# Minibinder variants against a GIY-YIG nuclease family protein

The target is a GIY-YIG nuclease family protein: MDKPSRKALKEQYQSRKVVGGVYCIRCSGRDHVWFRATTNMQGAKNRFLFSLSTDLCPEICMMDAWKESGASQFSFEVIEEMEKKETQTEQEFSDDVNTLLELWLEKQQEK

The starting minibinder is: SKEDKKMLRQLKKFYFEQVAAKKLYEKKLKKTSSKENKKEKTRIIKFAKENIAKAQKLIKEYMRKIAASQ

The predicted pose of the binder on its target:
């Protein structure tokens, strides 16, 4: 009997911890920084690295800077991580990371 | 290599995402009456078209690269 054990299935499920939060993308030497919320921080970072390696601009709002400065001048920075609780729905988690982004944007206005 | 096959999978996913986005915004553009909102949707469609073309080129390059390494 070669069925996967319940222990193995449980471990696979648990290894999929959900971490989101706030990150930014920055173009070096320009006064341009883009703050974003995500429900999947590793996914957001992987998508950015994909953009660098393929020269496919991540977002239309970055296109002018991407063409003028080049992909090599762009960086990804994790600002704050947030782990999804098992008791949360995906929508509740999404609302929380978006609220976290709003707080960070307000902090950028702080003197 | 294993990395090349992963890149090809990512490129294909990206390609179909851009095709879906293009189709979605083309549909939205037909229902848009505001000149300003039409300009925004047209820019989004153009961006998607450029991404589709670049991704197609890269997909072909990686398919050739993987075939040559087998």
């Amino acid at each position: 009997m070669d069925k996967p054990s319940r222990k193995a299935l449980k471990e696979q499920y648990q290894s999929r911890k959900v971490v989101g939060g706030v990150y930014c993308i920055r173009c070096s030497g320009r006064d341009h920084v883009w703050f974003r919320a995500t429900t999947n921080m590793q996914g957001a970072k992987n998508r950015f690295l994909f953009s660098l390696s393929t020269d496919l601009c991540p977002e239309i709002c970055m296109m002018d800077a991407w063409k003028e400065s080049g992909a090599s001048q762009f960086s990804f920075e994790v600002i704050e991580e947030m782990e999804k609780k098992e008791t949360q729905t995906e929508q509740e988690f999404s609302d929380d990371v978006n609220t976290l982004l709003e707080l960070w944007l307000e902090k950028q206005q702080e003197k | 290599s294993k990395e090349d096959k992963k890149m090809l999978r990512q490129l294909k996913k990206f390609y179909f995402e851009q095709v879906a986005a293009k189709k979605l915004y083309e549909k939205k553009l037909k229902k848009t009456s505001s000149k300003e909102n039409k300009k925004e949707k047209t820019r989004i469609i153009k961006f998607a078209k450029e991404n589709i073309a670049k991704a197609q080129k890269l997909i072909k390059e990686y398919m050739r690269k993987i075939a040559a390494s087998q």

All structures and binding outcomes below are computed predictions, and none has been measured in an experiment.

## Trial 1: M7→N, L11→W and L58→N

The binder is modified through M7→N, L11→W and L58→N, and its predicted affinity falls sharply. In the starting binder, M7 and L11 on helix 1 rest against target F50, while M7 and helix 2 residue L58 meet target T54. The variant cannot be placed reliably on the target. Two polar asparagines and a bulky tryptophan may disrupt this hydrophobic cluster, though their effects cannot be separated. The starting design remains the current lead.

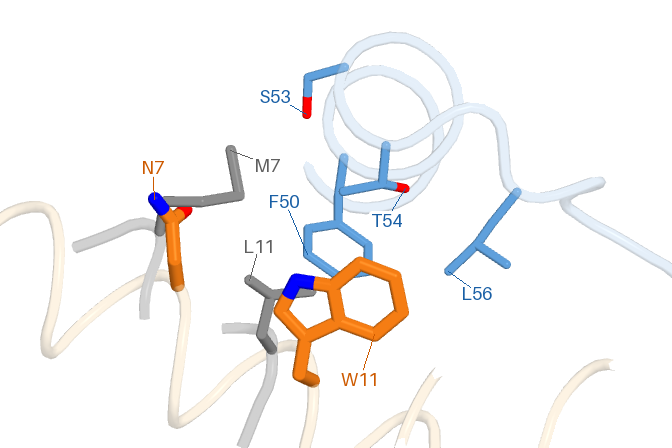
Binder L11→W and M7→N beside target F50, S53, T54 and L56, with old side chains in gray, new ones in orange and target residues in blue. In every panel, a dashed line is a polar contact in that particular model; the text counts only contacts that most of the models share.

## Trial 2: R43→K

It would seem that R43→K leaves predicted affinity about where it was. The arginine, on binder helix 2, leans against target I60, whereas lysine only grazes it. With the positive charge preserved, that packing appears to matter little. The current lead keeps R43.

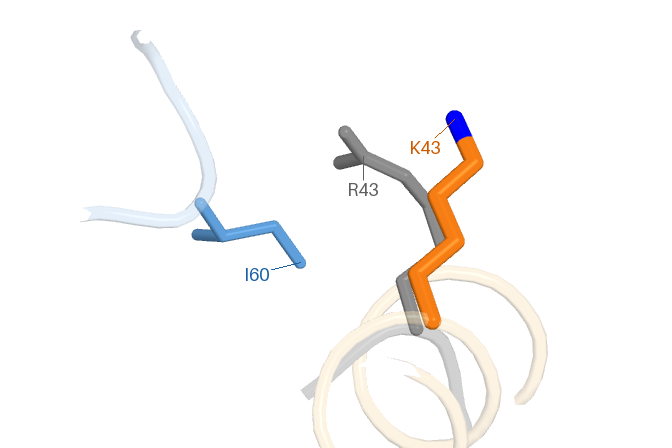
Binder R43→K beside target I60.

## Trial 3: S1→N, M7→L and N37→S

In terms of predicted binding, S1→N, M7→L and N37→S put the binder on par with the current lead. Binder positions 1, in a loop, and 37, on helix 2, make no lasting target contact before or after. Leucine at position 7 keeps methionine's contact with target F50 but not with T54, so it seems an adequate hydrophobic substitute. None of the three is kept.

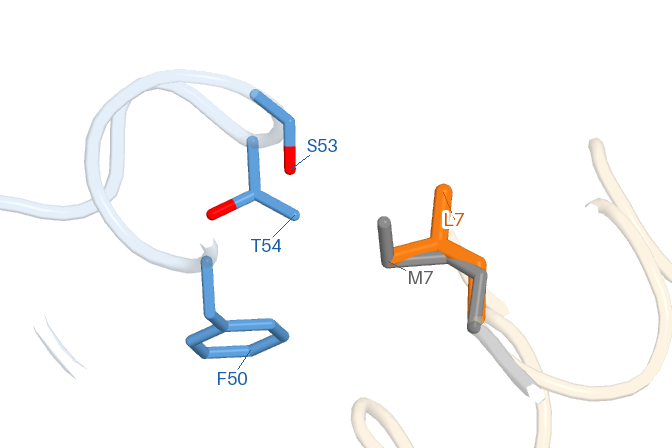
Binder M7→L beside target F50, S53 and T54.

## Trial 4: K54→W

The calculations indicate that K54→W strongly disfavors complex formation. Binder K54, on helix 2, forms a salt bridge with target D55, hydrogen bonds to its backbone and lies along target loop residues D55 and L56. With tryptophan, no dependable bound arrangement emerges. Lysine probably suits this loop because it combines a flexible hydrocarbon stem with a charged tip, which a rigid, neutral ring cannot imitate. K54 stays.

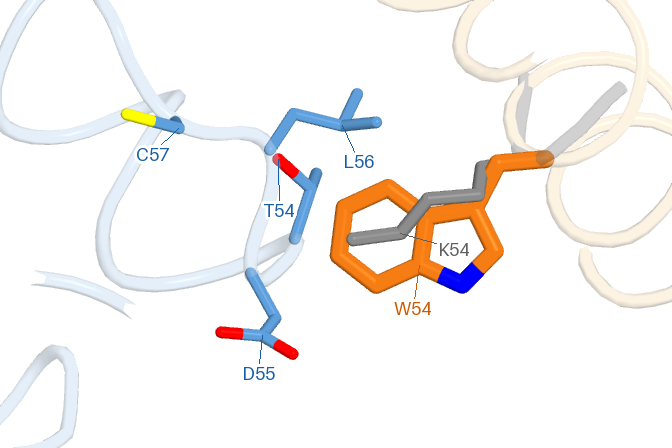
Binder K54→W, with the variant laid onto the earlier design's pose, beside target T54, D55, L56 and C57.

## Trial 5: M7→Y

The binder is altered through M7→Y, and its modelled affinity holds steady. Tyrosine trades methionine's packing against target F50 and T54 for a hydrogen bond to target S53. Elsewhere, binder Q18 and I44 replace R43 against target I60, binder F14 leaves target F50, and binder F47 leaves target C57. Gains and losses may roughly cancel, and the current lead retains M7.

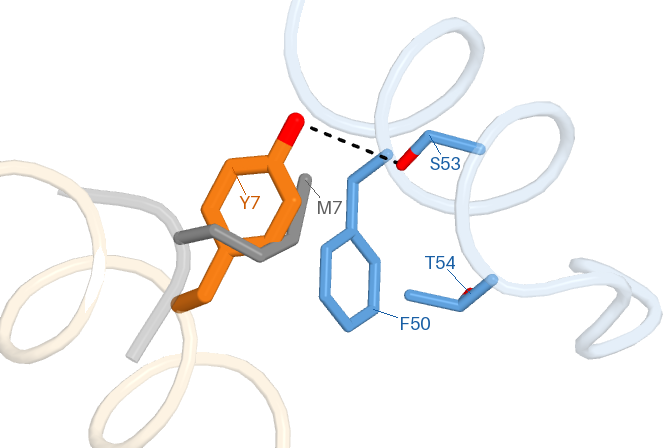
Binder M7→Y beside target F50, S53 and T54.

## Trial 6: F47→E

It would seem that F47→E leaves computed affinity essentially unchanged. On binder helix 2, F47 covers target C57, E59, I60 and M63. Glutamate still touches I60 and M63, and both it and binder E50 form salt bridges with target K67. These may offset the lost ring and the new negative charge near target D64. The substitution is not carried forward.

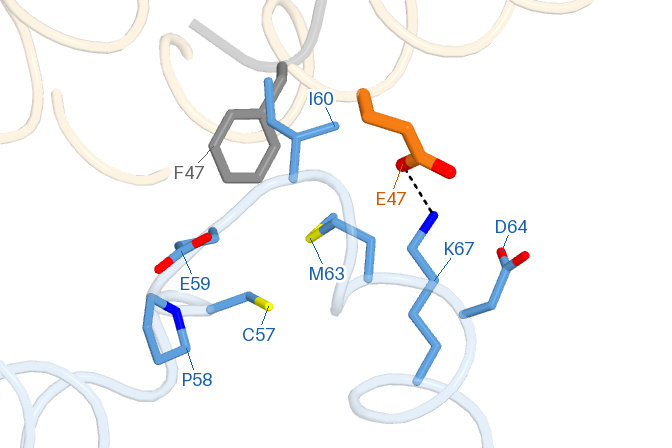
Binder F47→E among target C57, E59, I60, M63, D64 and K67.

## Trial 7: N37→S

For binding the target, N37→S is predicted to leave the binder level with the current lead. Neither asparagine nor serine at this helix 2 position engages the target consistently, so exchanging one small polar side chain for another presumably has little to act on. N37 remains.

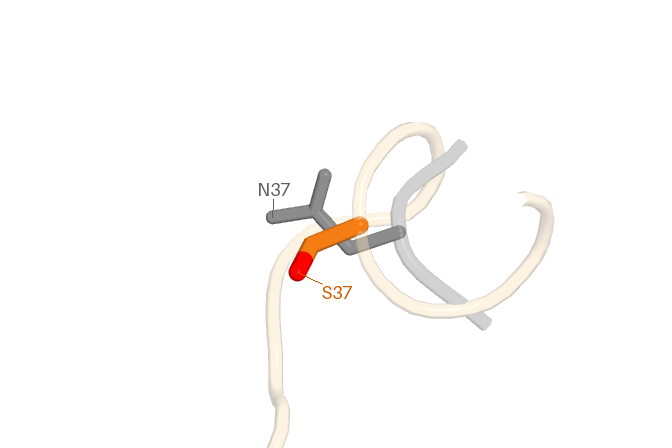
Binder N37→S, with no target residue close enough to be drawn.

## Trial 8: Q10→A, L11→F and N51→F

The calculations indicate that Q10→A, L11→F and N51→F together heavily disfavor complex formation. Beforehand, binder Q10 and L11 sit against target F50, and N51 on helix 2 just brushes target L56. The variant's placement is too uncertain to read new contacts. Lost packing at position 10 or crowding by an added ring could contribute, but this trial isolates neither. The set is dropped.

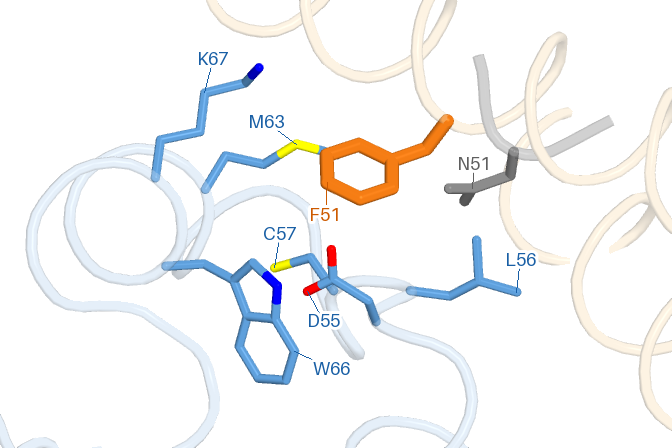
Binder N51→F near target D55, L56, C57, M63, W66 and K67.

## Trial 9: L11→F

The binder is modified through L11→F alone, and its predicted affinity rises. Leucine at this helix 1 position reaches only target F50, while phenylalanine spans F50, T54 and L56, plausibly covering the nonpolar patch more fully. Binder Q18 and I44 take over from R43 against target I60. The gain comes even though binder F14 loses target F50, binder F47 loses target C57, and binder K13 approaches the similarly charged target R47.

This variant becomes the current lead. It also suggests that the setback in trial 8 involves Q10→A, N51→F or the combination, rather than F11 by itself.

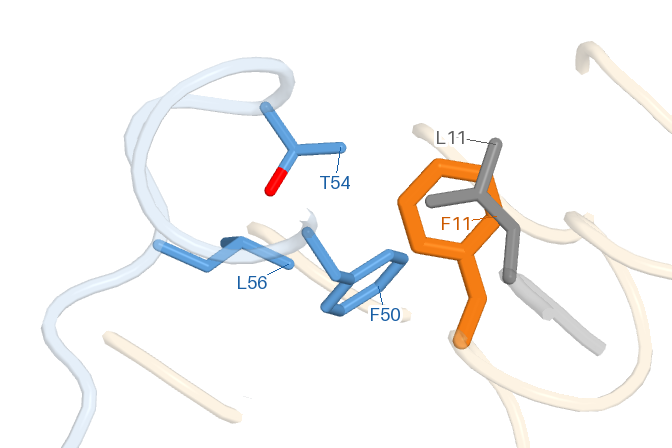
Binder L11→F beside target F50, T54 and L56.

## Trial 10: F47→G

It would seem that F47→G leaves predicted affinity far lower. In the current lead, F47 lies against target I60, M63 and D64, and with glycine no trustworthy complex is modelled. Since glutamate is tolerated here in trial 6, the problem is probably more than the missing ring. Glycine offers no side chain for packing and tends to destabilize helices. F47 is retained.

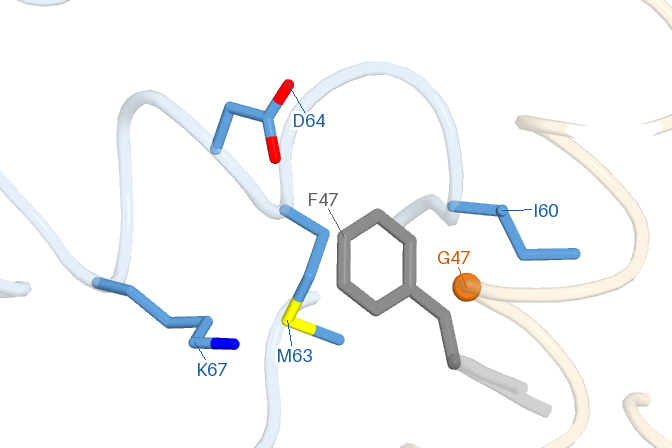
Binder F47→G beside target I60, M63, D64 and K67.

## Trial 11: I44→Y, F47→M and A48→L

In terms of modelled binding, I44→Y, F47→M and A48→L make the binder far inferior to the current lead. All three helix 2 positions face target I60, which I44 and F47 press against and A48 scarcely reaches. The variant has no well-defined binding mode. Reshaping so much around one side chain may spoil the fit, but no single substitution can be blamed. None is adopted.

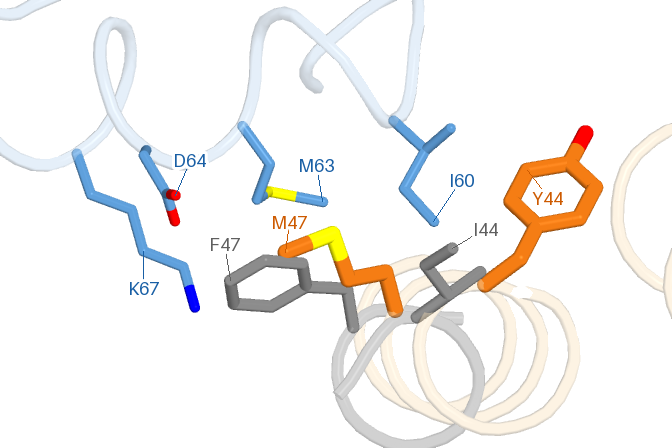
Binder F47→M and I44→Y beside target I60, M63, D64 and K67.

## Trial 12: Q10→F

The calculations indicate that Q10→F strongly disfavors association with the target. Both glutamine and phenylalanine at this helix 1 position contact target F50, but in the variant the neighboring binder F11 loses its hold on F50. The adjacent rings may compete for one surface, so extra hydrophobic bulk need not mean better packing. The current lead keeps Q10.

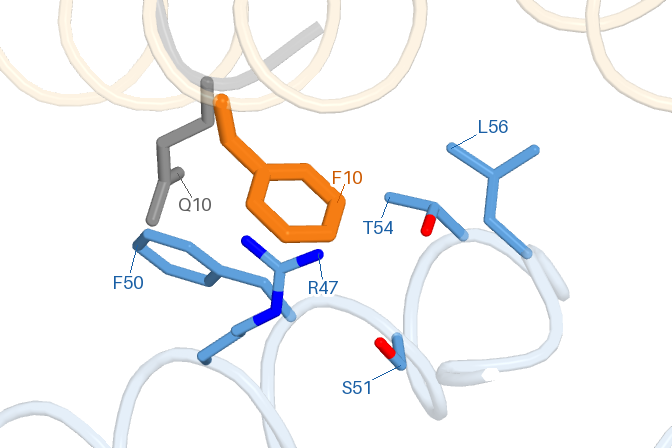
Binder Q10→F near target R47, F50, S51, T54 and L56.

## Trial 13: F14→Y

The binder is changed through F14→Y, and its computed affinity rises. On helix 1, the ring keeps its contact with target L56, and tyrosine adds a hydrogen bond to the backbone of target C57. Loops often leave backbone groups available for pairing, and the added hydroxyl likely exploits one without sacrificing packing. The current lead now carries F11 and Y14.

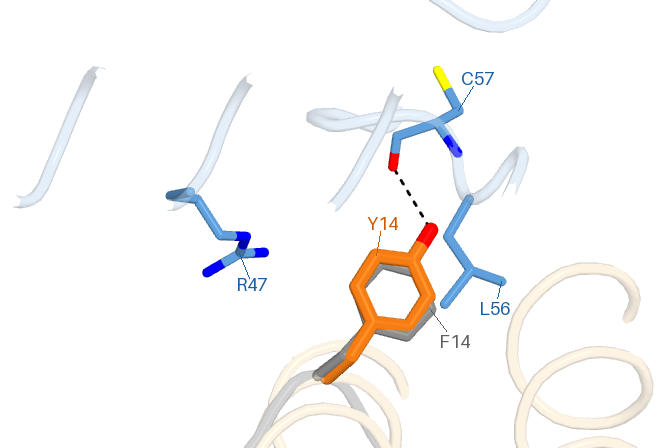
Binder F14→Y beside target R47, L56 and C57.

## Trial 14: F11→L, A48→L and M63→E

It would seem that F11→L, A48→L and M63→E leave predicted affinity higher. On helix 2, L48 packs against target I60, which alanine hardly reaches. Restoring leucine at position 11 keeps target F50 but gives up T54 and L56. Binder position 63, also on helix 2, has no persistent target contact in either form.

Around target I60, binder Y25 moves in as Q18 and F47 withdraw. Binder M7 gains target T54, binder Y14 gains target F50, and binder K46 no longer sits near the like charge of target K67. Better packing around I60 is a plausible explanation, but the credit belongs to the set. All three substitutions enter the current lead.

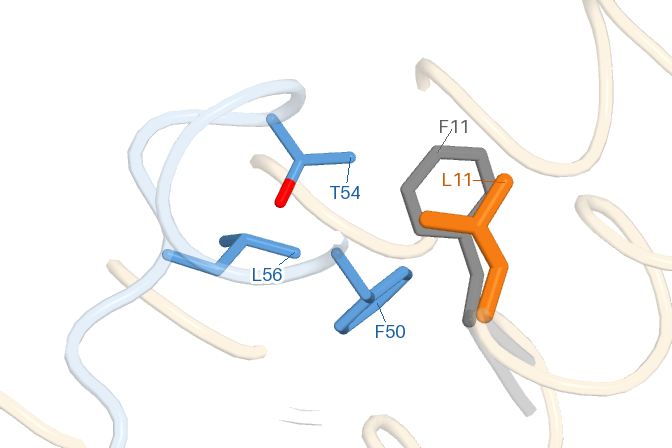
Binder F11→L beside target F50, T54 and L56.

## Trial 15: Q10→M

In terms of expected binding, Q10→M makes the binder comparable to the current lead. Methionine meets target F50 as glutamine does, although binder M7 slips off target T54. Taken with trial 12, this hints that position 10 accepts a flexible chain more readily than a ring, though the surrounding residues differ between the trials. Q10 stays.

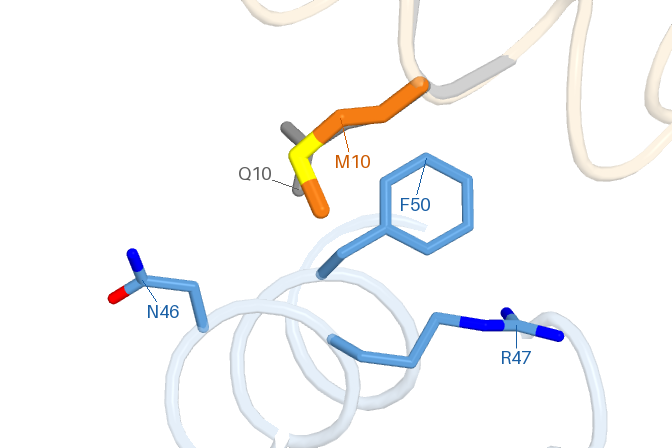
Binder Q10→M beside target N46, R47 and F50.

## Trial 16: K27→R

The calculations indicate that K27→R is roughly neutral toward complex formation. This helix 1 position stays positively charged and holds no stable target contact with either side chain, which fits the lack of effect. The current lead is unchanged.

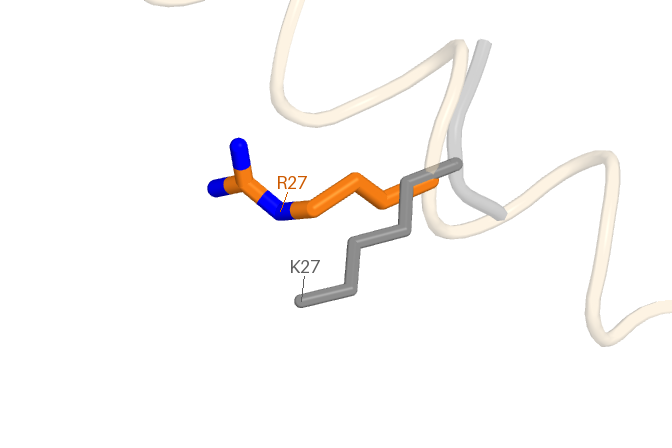
Binder K27→R, with no target residue near enough to be drawn.

## Trial 17: Y14→W, Y25→V and L58→N

The binder is modified through Y14→W, Y25→V and L58→N, and its predicted affinity falls steeply. On helix 1, W14 still touches target F50 and L56 but lacks the hydrogen bond to target C57, and the shorter V25 no longer holds target I60. On helix 2, N58 stays against target T54 and adds a hydrogen bond to its backbone, while binder M7 loses T54.

Binder R43 also gains target M63, and binder F47 exchanges target K67 for I60. The new contacts apparently fail to repay the losses, though each substitution's share is unknown. The set is not kept.

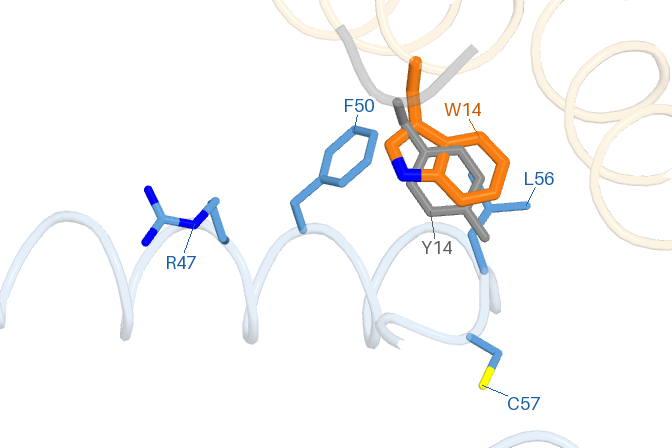
Binder Y14→W beside target R47, F50, L56 and C57.

## The final design and what the target wants

The best design overall comes from trial 14: SKEDKKMLRQLKKYYFEQVAAKKLYEKKLKKTSSKENKKEKTRIIKFLKENIAKAQKLIKEYERKIAASQ

It differs from the start by F14→Y, A48→L and M63→E, and is predicted to bind far better, with a confidently modelled interface.

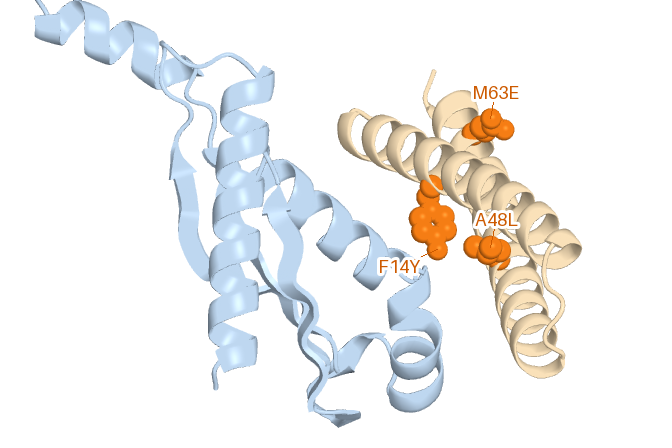
The whole final complex, with the target in pale blue, the binder in pale orange and the side chains that differ from the start as orange spheres.

At target F50 and T54, the predictions favor a largely hydrophobic cluster of binder M7, L11 and L58, with flexible glutamine or methionine at position 10. Position 7 also tolerates leucine or tyrosine. Phenylalanine at 11 helps as a single substitution, although the best combination has leucine.

Along the target loop from D55 to C57, they favor side chains that both pack and make polar bonds: lysine at binder position 54 and tyrosine at 14. Around target I60, the favored design places binder Y25, I44 and L48. Nearby binder position 47 seems to need a substantial side chain, with phenylalanine retained and glutamate tolerated in the starting design. Salt bridges from binder E17 to target R47 and from binder R43 to target D64 complete the modelled interface.

The predictions argue against tryptophan at binder position 54, glycine at 47, and phenylalanine at 10 next to F11. Asparagine at 58, tryptophan at 11 or 14, and added rings at 44 or 51 appear only in poorly ranked combinations, so they are suspect without being individually implicated. Conservative substitutions away from the interface, at 27 and 37, bring no predicted benefit.